User: Which surface does this nanobody cover on its target, the thiol reductase thioredoxin from Halobacteriales?

Target: MPVTLKDFYADWCGPCKTQDPIIEELEADYPDVDVEKVNVDEKQEVANEYQVRSLPTLIVENDDGIVERFVGVTQRNDLETALSQAGA

Starting nanobody: EVQLLESGGGLVQPGGSLRLSCAASGRTSSILPMAWFRQAPGKERELVSEISEDGDTWYADSVKGRFTISRDNSKNTLYLQMNSLKPEDTAVYYCNAVTFEDGEFLRYWGQGTLVTVSS

Co-folded model of the target and the binder:
């Protein structure tokens, strides 16, 4: 089952810079997961669709929909748990 | 519809200290994080430090341990205490505020205040 990790961020977002290396490590270790970085200044309609109101926001989803939503800096272990629940 | 006004910049010797202030006015109730950015001559503007509406802070590696961000929500004022200043801290420092209005993140900028660190 395809699994997507959406990382909603912006260049002005300080905590997003803390999140970045965690996402990069996950992407390297999970090549079958589609990591999609969504810049909210460039893709406002996508951010609105997912009701993103705070940054960073991380969403793990699969073909069945959203599996988990995280607001704020999220550690690797929590992300890995959500990825496993989504079928990764 | 948020206005930001920085103050506190100036000329200081290496190792010195400065305290920057940023007064916010207008529709300040919708302000979420506030931040300090800086732009040195010939360089891109970079994020220095950010503080959330709840008081959580973030610092760029280059300023950790030397700079302290704070905010007073009752006065709608952002502060940056800069200690142990180095010549590489020379830049125009900008106050930034982010709001979430009508489904969008909006950013507001001050005019900047110059900090020069030189012996």
């Amino acid at each position: 089952m395809p699994v997507t990790l959406k990382d909603f961020y912006a260049d002005w977002c300080g905590p997003c810079k803390t999140q970045d290396p965690i996402i990069e490590e996950l992407e390297a270790d999970y090549p079958d997961v589609d990591v999609e970085k969504v810049n909210v200044d460039e893709k406002q309609e996508v951010a609105n669709e997912y009701q993103v109101r705070s940054l960073p926001t991380l969403i793990v989803e699969n073909d069945d929909g959203i599996v988990e939503r995280f607001v704020g800096v999220t550690q690797r272990n929590d992300l890995e748990t959500a990825l496993s629940q989504a079928g990764a | 519809e948020v206005q930001l006004l920085e103050s506190g910049g100036g000329l200081v010797q290496p190792g010195g200290s400065l305290r920057l202030s940023c007064a916010a006015s207008g529709r300040t109730s919708s302000i979420l994080p506030m931040a300090w950015f800086r732009q040195a001559p010939g360089k891109e503007r970079e994020l220095v430090s950010e503080i959330s509406e709840d008081g959580d802070t973030w610092y760029a590696d280059s300023v950790k341990g030397r700079f302290t961000i704070s905010r007073d929500n009752s006065k709608n004022t952002l502060y940056l205490q800069m200690n142990s200043l180095k010549p590489e801290d020379t830049a125009v420092y900008y106050c930034n505020a982010v709001t979430f209005e009508d489904g969008e993140f909006l950013r507001y900028w001050g005019q900047g205040t110059l900090v020069t660190v030189s012996s």

Expert: The patch in question spans the target's loops around Trp12, Asp41 and Arg53, plus neighbouring helices. Numbering is sequential along each chain, with no antibody scheme. All structures and outcomes here are computed, not measured. Each step changes the parent, meaning the best design so far.

User: What does Val98Leu do in the binder's CDR3?

Expert: It comes out behind in the prediction. Leucine lengthens the greasy side chain, but neither version docks reliably, so contacts cannot say why.

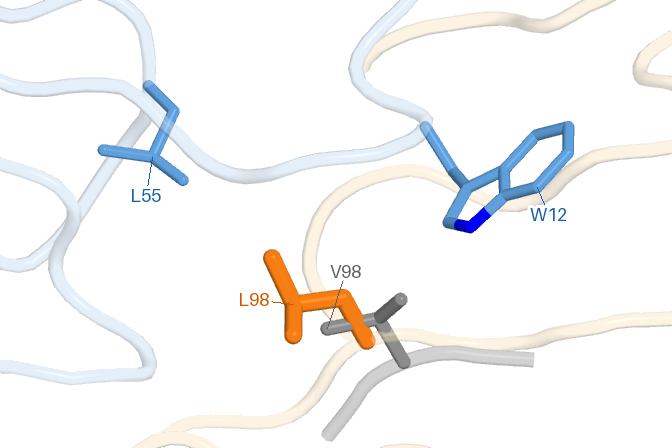
Val98Leu with target Trp12 and Leu55; close-ups show the old side chain gray, the new one orange and target residues blue. These views use one predicted model apiece and draw its polar contacts as dashes; only those that persist from model to model count as bonds in the text.

User: And Phe105Leu, in the same loop?

Expert: This also falls behind. An aromatic ring becomes a smaller aliphatic group, and the pose stays uncertain.

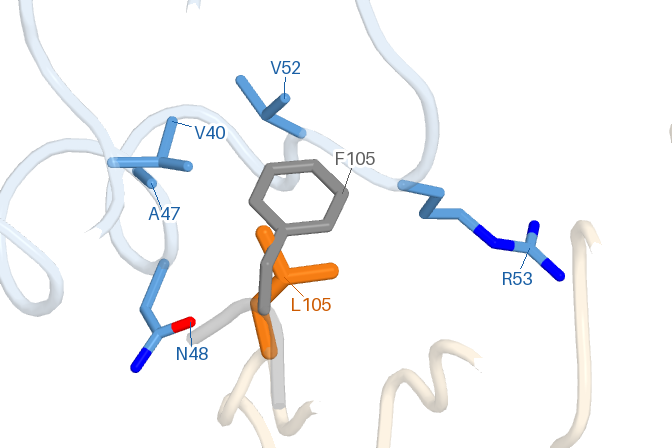
Phe105Leu with target Val40, Val52 and Arg53, the old binder laid onto the new pose.

User: What about Val98Ile with Phe105Gln?

Expert: The pair comes out behind. One position grows and the other turns polar, but there is no dependable pose, and their effects cannot be separated.

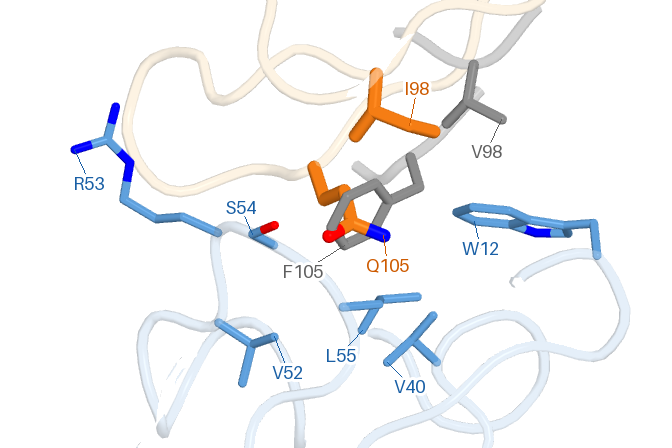
Val98Ile and Phe105Gln with target Trp12, Val40 and Arg53.

User: How does Gly103Pro fare in CDR3?

Expert: The prediction puts it behind. Proline restricts a backbone that glycine leaves flexible, though with docking unresolved, that is only a possible cause.

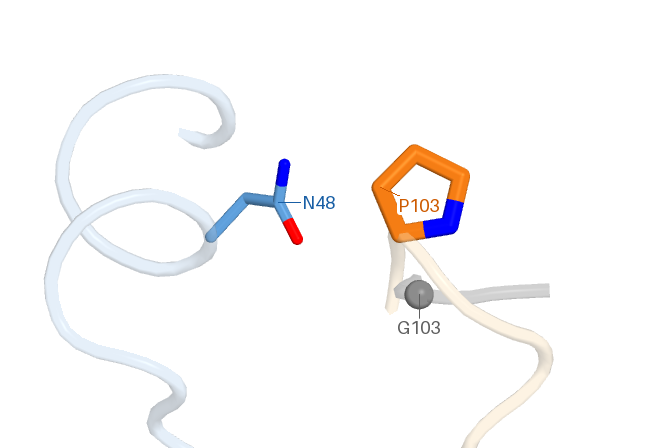
Gly103Pro with target Asn48.

User: And Trp58Leu in CDR2?

Expert: It lands behind too. A broad ring and its hydrogen-bond donor are removed, with no trustworthy contacts to explain the result.

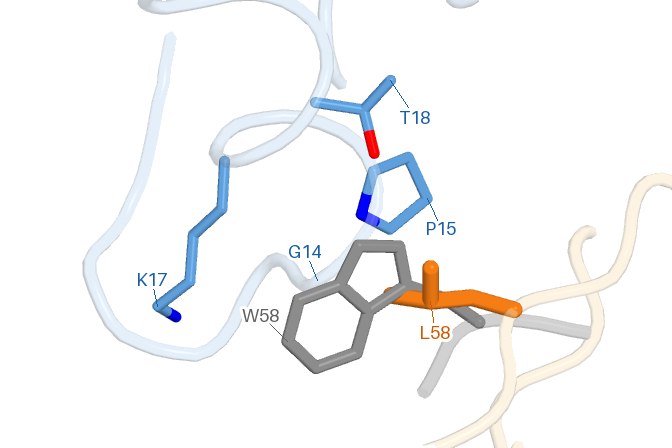
Trp58Leu with target Gly14, Lys17 and Thr18.

User: What happens with Arg107Gln in CDR3?

Expert: It comes out far ahead in the prediction and becomes the parent. The binder now takes a defined pose, with Gln107 resting against target Trp12 and hydrogen-bonding to target Asp41. A shorter, neutral amide may fit beside that ring better than arginine does.

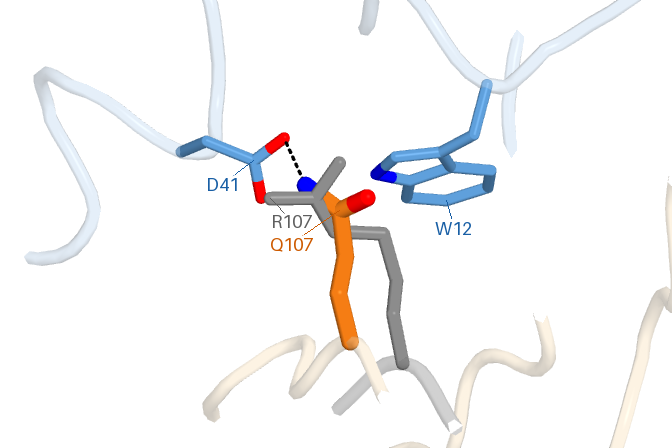
Arg107Gln with target Trp12 and Asp41.

User: On that parent, what does Phe105Tyr do?

Expert: It comes out behind. Phe105 nestles among the target's Trp12, Val40, Val52 and Arg53, its backbone hydrogen-bonded to target Gln44. Tyrosine adds hydrogen bonds to the backbone of Val52 and Arg53, but gives up the Val52 packing and the Gln44 bond. Here the trade apparently does not pay.

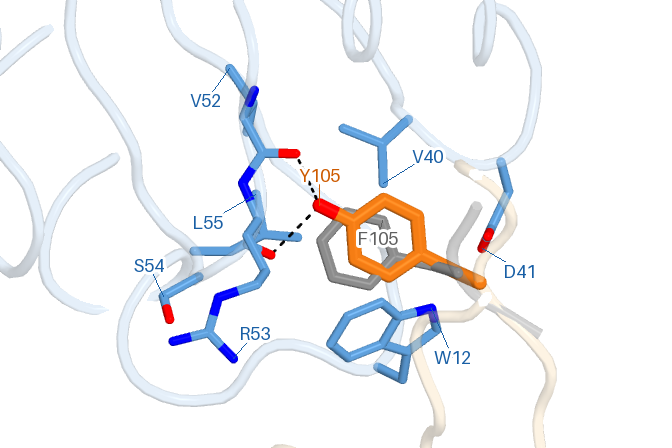
Phe105Tyr with target Trp12, Val40, Val52 and Arg53.

User: And Phe105Thr?

Expert: That drops far behind, and the pose becomes unreliable. Threonine is probably too small to fill the ring's place between target Trp12 and Arg53.

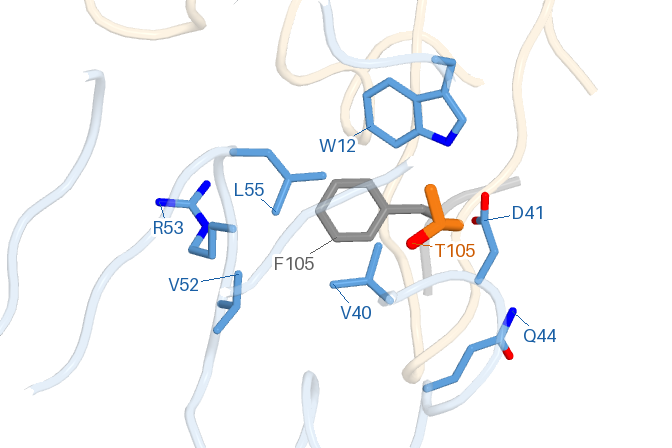
Phe105Thr with target Trp12, Val40 and Arg53.

User: What about Glu104Gln with Phe105Ser?

Expert: Together they finish far behind. Glu104's contact with target Gln44 and Phe105's packing give way to uncertain docking. Losing the ring could suffice, as threonine suggests, but neither change is isolated.

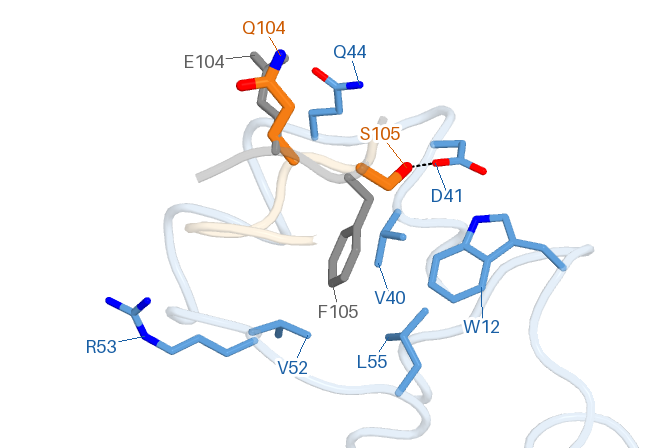
Glu104Gln and Phe105Ser with target Trp12, Gln44 and Arg53.

User: How does Trp58Tyr turn out?

Expert: Behind the parent. Tyrosine still lies against target Gly14 and Lys17, but lacks tryptophan's hydrogen bonds to the Gly14 backbone and Thr18. Binder Glu50 also loses its bond to Gly14, while framework Phe37 gains contact with target Asp11. Aromatic packing alone seems insufficient on this helix.

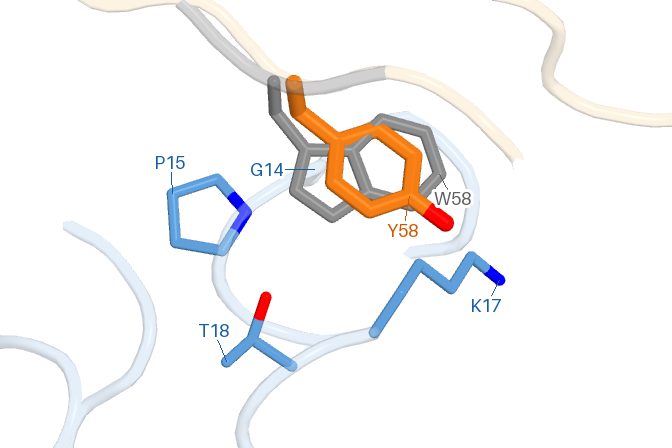
Trp58Tyr with target Gly14, Lys17 and Thr18.

User: And Phe100Glu with Gly103Asn in CDR3?

Expert: The prediction leaves them far behind. Phe100 packs against target Arg53, whereas glutamate finds no lasting partner despite its complementary charge. Asn103 touches target Asn48 and hydrogen-bonds to Arg53, where glycine only grazes Gln44 and Asn48. The lost ring may outweigh those gains, though either change could be responsible.

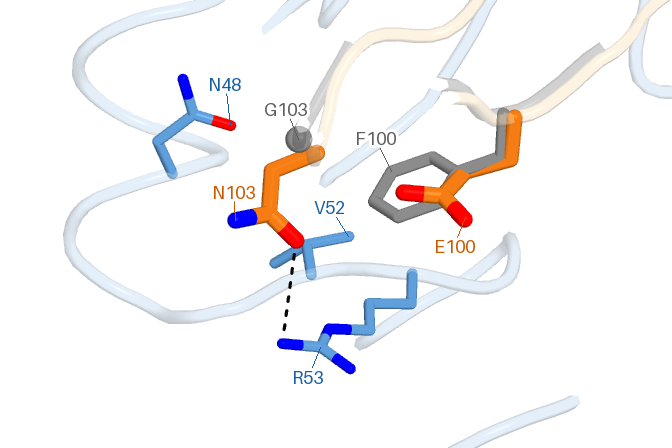
Phe100Glu and Gly103Asn with target Asn48 and Arg53.

User: What does Val98Ser do?

Expert: It comes out far behind. Valine sits against target Trp12, and with serine no convincing pose remains. Since leucine also trails on the starting design, both size and nonpolar character probably matter.

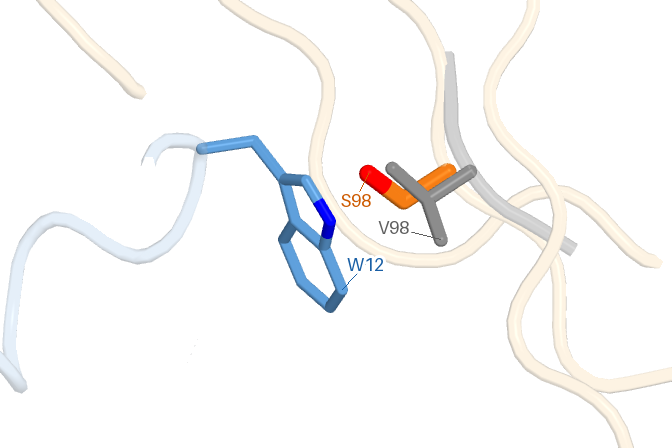
Val98Ser with target Trp12.

User: And Phe100Val?

Expert: It falls far behind as well. Valine still touches target Arg53, and binder Phe105 gains target Leu55. However, binder Pro33 leaves target Trp12, and the hydrogen bonds to target Gln44 and Asp41 disappear. A flat ring against arginine may help hold the whole loop in position.

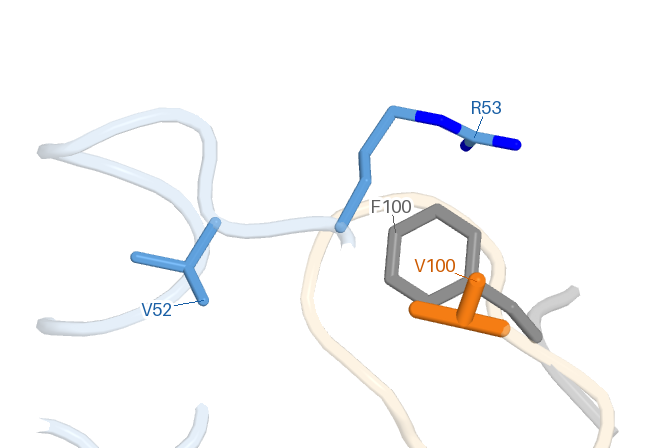
Phe100Val with target Val52 and Arg53.

User: What about Phe100Leu with Phe105Met?

Expert: This pair ends up far behind. Leu100 keeps contact with target Arg53, while Met105 trades target Val40 for Ser54 and Leu55. Binder Pro33 again loses Trp12, and Gln107 its bond to Asp41. Aliphatic groups may seat the loop differently from rings, though the blame cannot be divided.

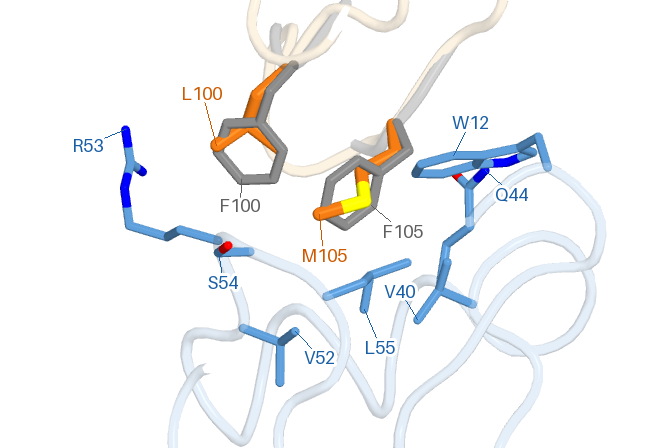
Phe100Leu and Phe105Met with target Trp12, Arg53 and Leu55.

User: How do Ile31Phe and Pro33Thr fare in CDR1?

Expert: They come out ahead, and both join the parent. Position 31 has no persistent target contact before or after. Thr33 meets target Trp12 as proline does, and binder Leu32 now reaches that ring too. The loop may settle more closely around it, but neither change can be credited alone.

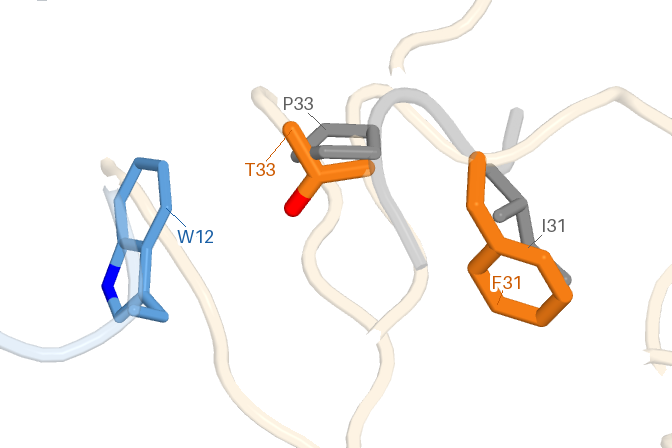
Ile31Phe and Pro33Thr with target Trp12.

User: What does Phe105Tyr do on this parent?

Expert: Here it comes out ahead and is carried forward. Tyrosine keeps phenylalanine's packing on target Trp12, Val40 and Arg53, adds packing on Gln44, and hydrogen-bonds to the backbone of Val52 and Arg53. This time the backbone bond to Gln44 survives. Binder Glu53 also forms a salt bridge with target Arg53, and the binder's Gly103 backbone bonds to target Asn48. The altered CDR1 may let the hydroxyl fit without the earlier sacrifice.

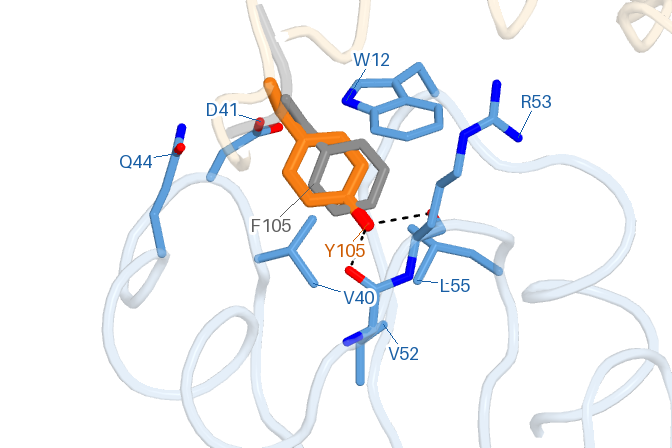
Phe105Tyr with target Trp12, Gln44, Val52 and Arg53.

User: And Glu104Leu?

Expert: It comes out about level, so the parent stays. Both side chains merely brush target Gln44, which may explain why the charge matters little.

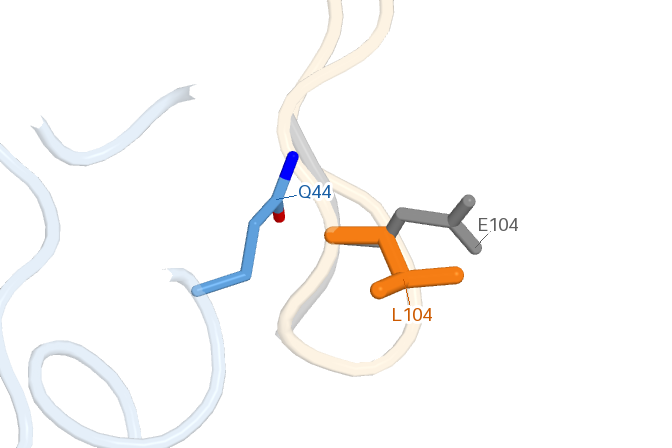
Glu104Leu with target Gln44.

User: What about Tyr105Phe with Gln107Lys?

Expert: The prediction places them far behind. Lys107 stays against target Trp12 and makes a salt bridge with Asp41. Phe105 gains target Ser54 and Leu55, and binder Glu104 packs on Gln44, but tyrosine's hydrogen bonds vanish. Binder Leu32 and Thr33 leave Trp12, and the salt bridge to target Arg53 breaks. The new charge pair seemingly cannot offset this, though each change's share is unknown.

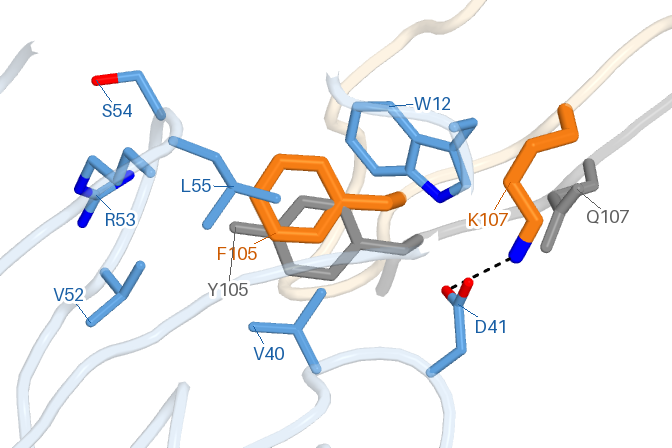
Tyr105Phe and Gln107Lys with target Trp12, Asp41 and Arg53.

User: Which design is best overall, and what does this target want?

Expert: The design carrying Ile31Phe, Pro33Thr, Phe105Tyr and Arg107Gln comes out far ahead of the start, with a confidently predicted interface.

Its sequence: EVQLLESGGGLVQPGGSLRLSCAASGRTSSFLTMAWFRQAPGKERELVSEISEDGDTWYADSVKGRFTISRDNSKNTLYLQMNSLKPEDTAVYYCNAVTFEDGEYLQYWGQGTLVTVSS

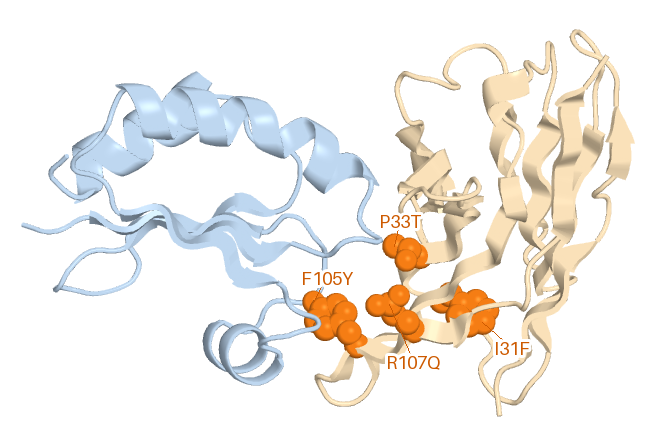
The whole final complex, target pale blue and binder pale orange, with side chains that differ from the start as orange spheres.

The predictions favor surrounding target Trp12, here with binder Leu32, Thr33, Phe37, Val98, Tyr105 and Gln107. They favor compact, nonpolar valine at 98 and neutral glutamine at 107, facing target Asp41. Position 105 needs an aromatic ring, with tyrosine preferred only alongside the altered CDR1. Target Arg53 suits phenylalanine at 100, with binder Glu53 supplying the opposite charge. The helix at target Gly14 suits Trp58, which both packs and hydrogen-bonds, supported by binder Glu50.

Position 104 appears tolerant. The predictions argue against small or aliphatic replacements for the rings at 58, 100 and 105, against serine at 98, and probably against positive charge at 107, even with an aspartate within reach.